Client: The target is a DCC-like netrin receptor from Amniota, possibly a single domain of it: MNLKREMNRSKYNSYMQVPGPVENLRAVSTSPTSILITWEPPAYANGPVQGYRLYCTEVATGKEQNIEVDGLSYKLEGLKKFTEYTLRFLAYNRYGPGVSSEDLTVRTLSDVPSVMPQNVSLEVVNSK

The starting design is a 64-residue minibinder: SEEVRREIVRKIEELIEEVKKRPESQRKREIISALEQIREIVEEVKGEKRFYFALQIAEEAAAN

The two are predicted to dock like this:
């Protein structure tokens, strides 16, 4: 009984000591392969925020990656064009990871048709 | 800080006007929308480093 209560109290204190969710999370696709992400620190962080973790999920495949970032702005690169991604964000302090943000879904920009020199080589390369 | 913010917003507005001069396309509309959202971000965030970072991203977006 006492050991279980002591463990629960320690667990409860750790929960109360982690950061709340980040504030004002914004995301803007800035190219077919990139997203600009901005946020503000949690309203309550219970000490210095040591960093943030971004979870990025490609909606169609469910493939997820996570990235540790510093600061309050980040350019996420290497994404697929015209593809929906779901973003989640949390802050860390010395006691551990904080409360995750709500999901934010963003679609990367479309690829533009090439306006580079007319690709006459398509006819040359593919002629049979 | 507020003087720098206003200058960065003005530069993004100039980028929007330059992109509007391009032939109409889906890409043009997407770039303008992105630039408008970046402008809104600059109006909300704090810190000159964030203003300059946002401008760099806006310039990259406009180059697409």

Where does it sit?

Consultant: Its second and third helices lie against the target's strands around Arg26, Thr38 and Lys75, and the loop holding Leu109 and Ser110. All structures and binding changes here are computed by a model that predicts each variant's interface, not measured.

Client: What does changing the binder's glutamate 60 to aspartate do?

Consultant: Glu60, on the third helix, forms a salt bridge with the target's Lys75. The predicted effect is negative. Aspartate keeps the bridge, so contacts alone don't explain the loss, though its shorter reach may strain the pairing.

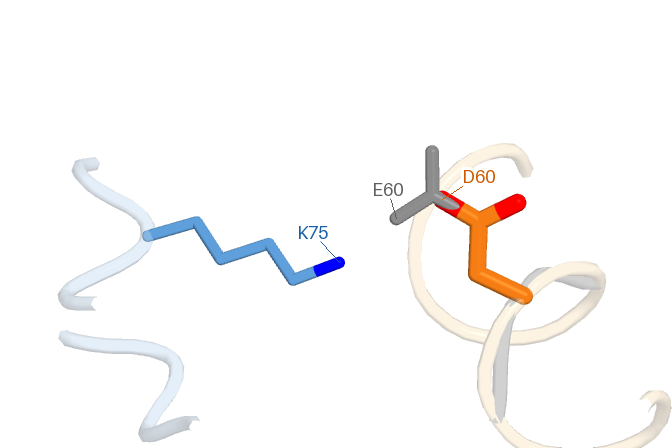
Glutamate 60 to aspartate near the target's Lys75, with the old binder laid onto the new pose, the old side chain gray, the new one orange and target residues blue. The close-ups each come from a single predicted structure, whose polar contacts are dashed; the discussion ignores those that don't recur across predictions.

Client: And isoleucine 41 to valine?

Consultant: Ile41, on the second helix, rests against the target's Arg26 and Thr38. This candidate is a far poorer predicted binder, with no reliable placement on the target. Valine is one carbon smaller and may leave that space underfilled.

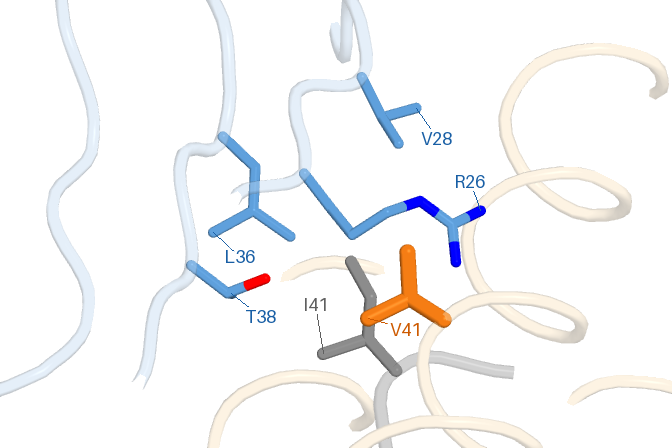
Isoleucine 41 to valine, with the target's Arg26, Val28, Leu36 and Thr38.

Client: What about glutamate 44 to lysine together with phenylalanine 53 to tyrosine?

Consultant: Glu44 hydrogen-bonds to the target's Asn24 and pairs with its Arg26, while Phe53 lies against its Leu36, Ser73 and Tyr74. The predicted effect is strongly negative. Lys44 makes no lasting contact, Tyr53 keeps only Ser73, and the binder's Arg50 loses hydrogen bonds to Leu72 and Ser73. Charge repulsion from Arg26 or a poorly accommodated hydroxyl could each be responsible.

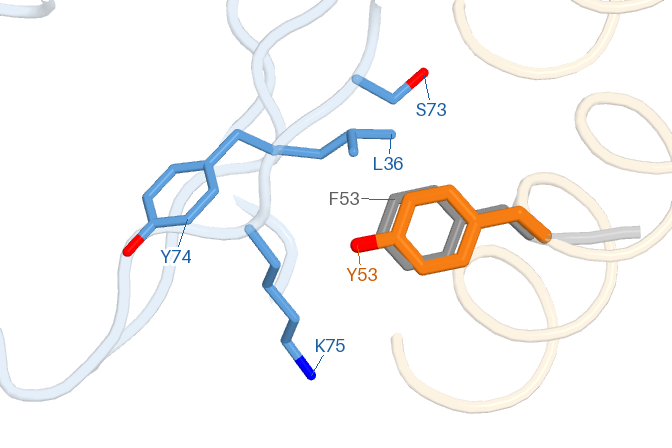
Phenylalanine 53 to tyrosine, with the target's Leu36, Ser73, Tyr74 and Lys75.

Client: How about asparagine 64 to glutamine?

Consultant: Asn64, the binder's final residue, only grazes the target's Thr30, Ser31 and Pro32. The candidate is a much better predicted binder and becomes the best design so far. Gln64 hydrogen-bonds to the Thr30 backbone and settles against Ser31, probably because the extra methylene brings its amide within reach.

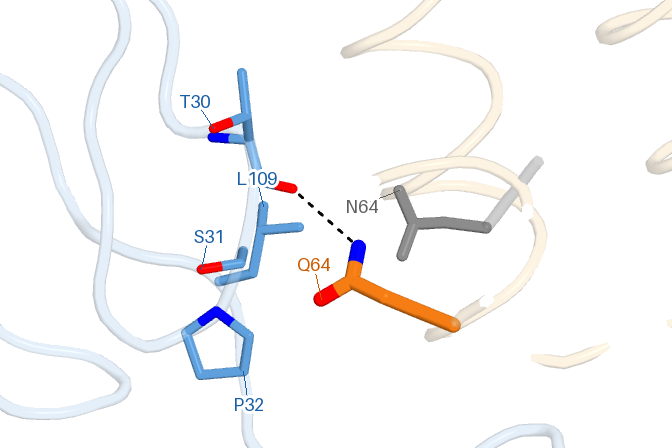
Asparagine 64 to glutamine, with the target's Thr30, Ser31, Pro32 and Leu109.

Client: With Gln64 in place, what does isoleucine 41 to methionine do?

Consultant: Ile41 still meets the target's Arg26 and Thr38. The predicted effect is neutral, so isoleucine stays. Methionine also reaches Ala27, Val28 and Leu36, and the binder's Val45 now meets Thr38. It seems to fill the space, but its flexibility may offset the added contact.

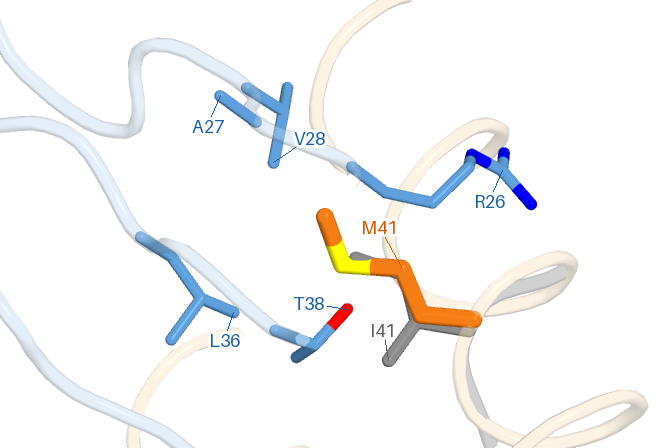
Isoleucine 41 to methionine, with the target's Arg26, Ala27, Val28, Leu36 and Thr38.

Client: And arginine 27 to leucine?

Consultant: Arg27, on the second helix, touches the target's Pro32 and hydrogen-bonds to its Ser110 backbone. The result is a poorer predicted binder. Leucine meets Leu109 instead, and the binder's Ala61 gains contact with Thr30, but Gln64 loses its bond there. The added packing apparently cannot replace those hydrogen bonds.

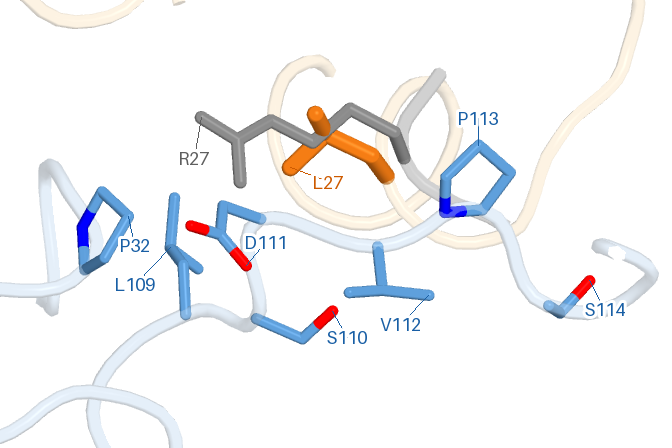
Arginine 27 to leucine, with the target's Pro32 and the stretch from Leu109 to Ser114.

Client: What happens with alanine 34 to isoleucine plus isoleucine 41 to leucine?

Consultant: Ala34, also on the second helix, skims the target's Val28 and Ser29, and Ile41 sits on Arg26 and Thr38. The predicted effect is sharply negative, leaving no dependable pose. Extra bulk at 34 or shifted branching at 41 might spoil the fit, but this candidate cannot separate them.

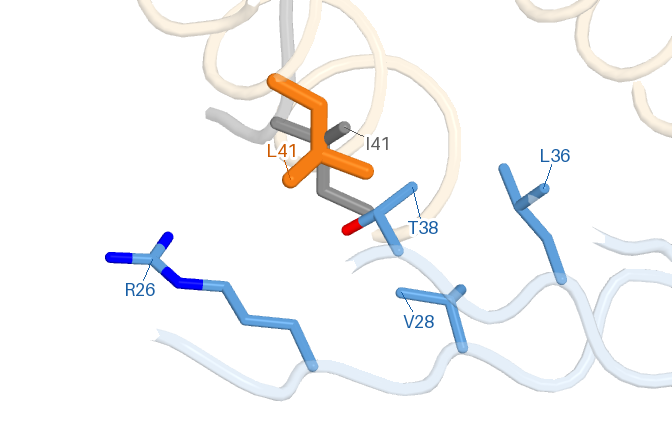
Isoleucine 41 to leucine, with the target's Arg26, Val28, Leu36 and Thr38.

Client: Glutamate 30 to histidine?

Consultant: The binder's Glu30 leans on the target's Leu109 and hydrogen-bonds to both the backbone and side chain of Ser110. This makes a much poorer predicted binder. Histidine keeps Leu109 but loses both bonds, although the binder's Phe53 picks up Lys75. The ring probably cannot mimic the carboxylate's grip on the loop.

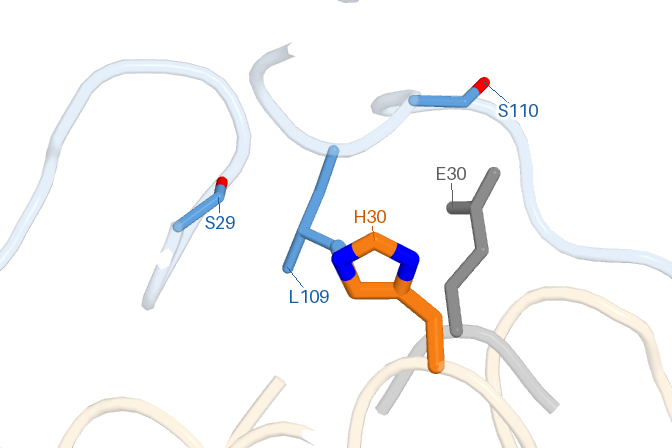
Glutamate 30 to histidine, with the target's Ser29, Leu109 and Ser110.

Client: What about arginine 50 to alanine?

Consultant: Arg50, on the third helix, forms a salt bridge with the target's Glu40, rests on Leu72, and hydrogen-bonds to Ser73 and the backbones of Trp39 and Leu72. The predicted effect is large and negative. Alanine holds no stable contact, and losing that whole network is the likely cause.

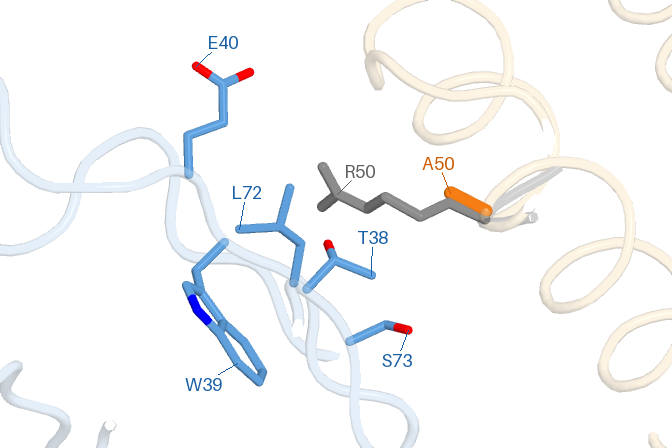
Arginine 50 to alanine, with the target's Thr38, Trp39, Glu40, Leu72 and Ser73.

Client: And glutamine 26 to arginine with valine 45 to isoleucine?

Consultant: In the best design so far, Gln26 just brushes the target's Ser110, and Val45, in a loop, brushes its Thr38 and Glu40. The pair gives a better predicted binder, and both substitutions carry forward. The binder's new Arg26 lightly touches Phe82 and Ser110, and Ile45 lightly touches Glu40. Such faint contacts don't explain the gain or show which substitution matters.

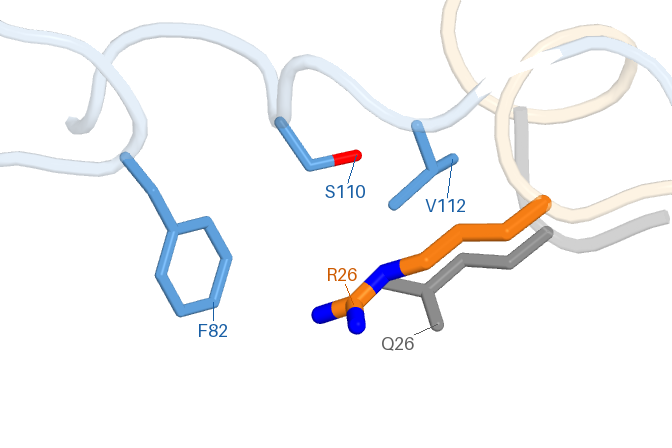
Glutamine 26 to arginine, with the target's Phe82, Ser110 and Val112.

Client: What does the binder's glutamate 40 to glutamine do?

Consultant: That glutamate forms a salt bridge with the target's Arg26. The predicted effect is negligible, so glutamate stays. Glutamine hardly reaches the arginine, suggesting the bridge is dispensable, perhaps because the binder's Glu44 also pairs with it.

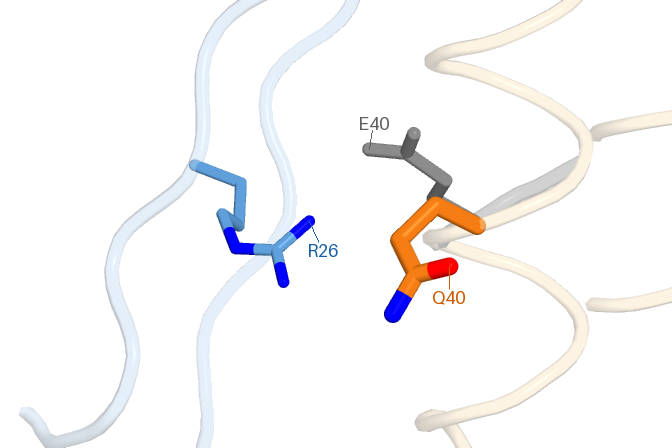
Glutamine replacing glutamate 40, with the target's Arg26.

Client: Proline 23 to alanine with glutamate 24 to aspartate?

Consultant: Both sit in a binder loop without persistent target contact. The candidate is about as good a predicted binder, and neither substitution is kept. The replacements also stay clear of the target, which probably explains it.

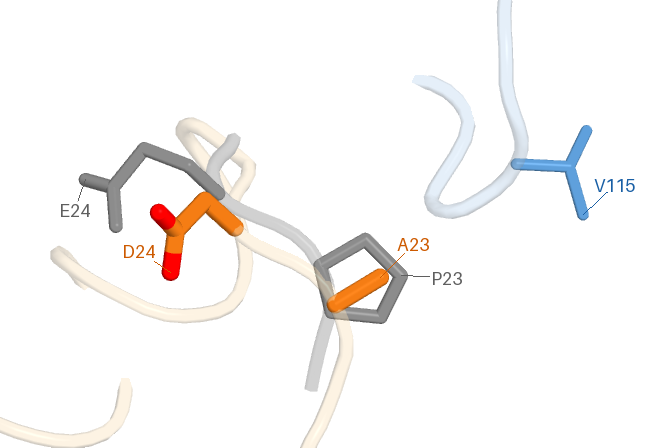
Proline 23 to alanine and glutamate 24 to aspartate, with the target's Val115.

Client: How about isoleucine 45 to asparagine with phenylalanine 53 to serine?

Consultant: Ile45 grazes the target's Glu40, and Phe53 covers its Leu36 and Ser73. The predicted effect is heavily negative, and the binder's placement becomes uncertain. Both substitutions trade hydrophobic bulk for polarity, which could weaken the interface or the binder's fold, but neither can be singled out.

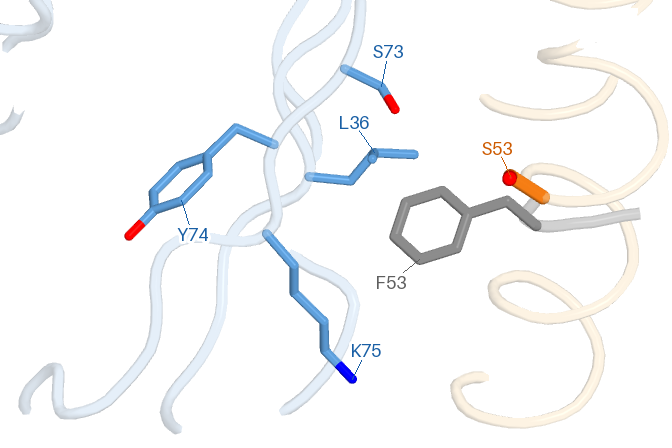
Phenylalanine 53 to serine, with the target's Leu36, Ser73, Tyr74 and Lys75.

Client: And isoleucine 41 to histidine?

Consultant: Here too, Ile41 lies against the target's Arg26 and Thr38. Histidine yields a far poorer predicted binder with no trustworthy pose. Taken with valine and methionine, this suggests the spot needs a nonpolar chain of sufficient length rather than a rigid, polar ring.

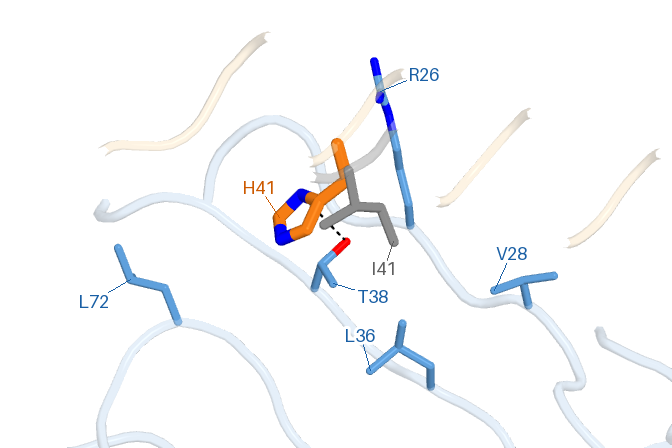
Isoleucine 41 to histidine, with the target's Arg26, Val28, Leu36, Thr38 and Leu72.

Client: Serine 25 to alanine?

Consultant: Ser25 is a loop residue with no regular target contact. The predicted effect is essentially nil, and serine stays. Alanine doesn't engage the target either, so the hydroxyl seems unimportant.

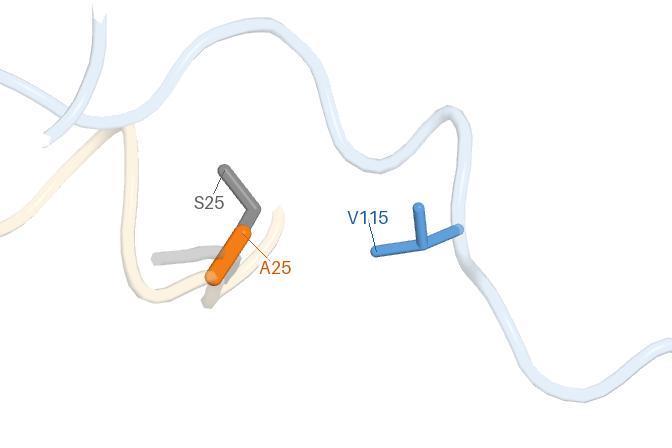
Serine 25 to alanine, with the target's Val115.

Client: What about alanine 34 to isoleucine alone?

Consultant: Ala34 makes only glancing contact with the target's Val28 and Ser29. The predicted effect is negative. Isoleucine presses on Thr30 and Leu109, but the binder's Glu30 loses both hydrogen bonds to Ser110, so the bulk may push the helix off that loop. The earlier pairing with Leu41 fell further, though from a different design.

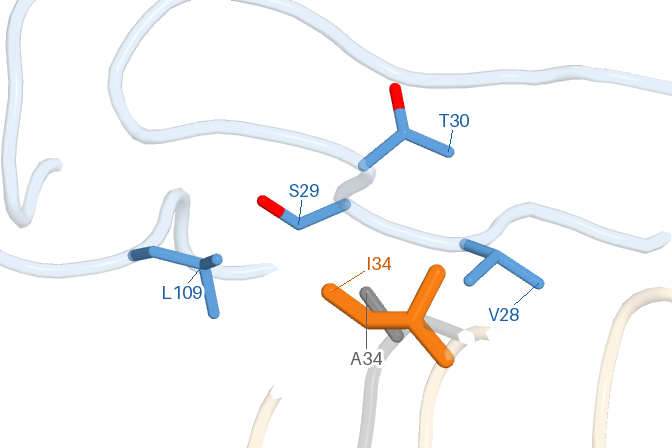
Alanine 34 to isoleucine, with the target's Val28, Ser29, Thr30 and Leu109.

Client: And arginine 50 to isoleucine?

Consultant: Arg50 still ties together the target's Trp39, Glu40, Leu72 and Ser73. This candidate is a much poorer predicted binder. Isoleucine touches Leu72 and Ser73 but, like alanine, offers no charge or side-chain hydrogen bonds, so packing alone appears insufficient.

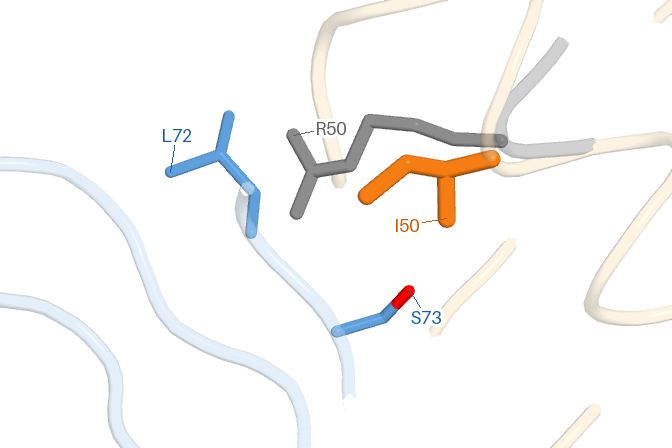
Arginine 50 to isoleucine near the target's Leu72 and Ser73, with the old binder laid onto the new pose.

Client: Which design is best overall?

Consultant: The one combining asparagine 64 to glutamine, glutamine 26 to arginine and valine 45 to isoleucine. It is a far better predicted binder than the start, with a confidently modelled interface.

Its sequence is: SEEVRREIVRKIEELIEEVKKRPESRRKREIISALEQIREIVEEIKGEKRFYFALQIAEEAAAQ

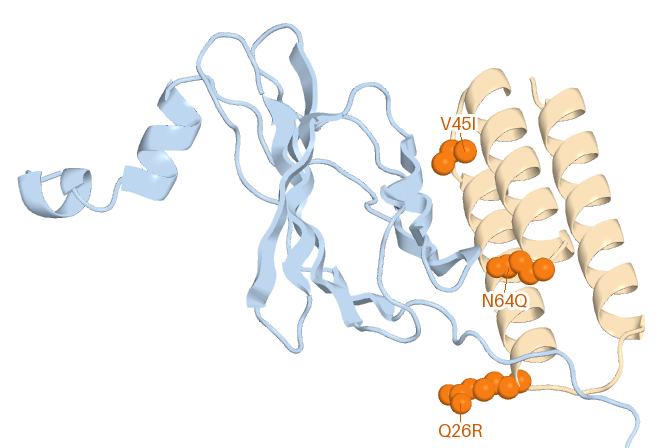
The whole final complex, with the target pale blue, the binder pale orange and side chains that differ from the start as orange spheres.

Client: So what does this target want from a binder?

Consultant: The predictions favor a hydrophobic center surrounded by long polar side chains. Binder position 41 suits isoleucine or methionine against the target's Arg26 and Thr38. Phe53 and Ile57 cover its Leu36, although Phe53 is only changed in pairs and Ile57 is untested.

Around them, the predictions favor the binder's Arg50 for the target's Glu40 and nearby backbone, Glu30 and Arg27 for the Ser110 loop, Glu60 for Lys75, and Gln64 for the Thr30 backbone. The binder's Arg26 and Ile45 are supported only together, while positions 23 to 25 and 40 tolerate the substitutions tried.

They disfavor valine or histidine at 41, isoleucine's bulk at 34, a shorter acid at 60, and giving up hydrogen bonds for extra packing.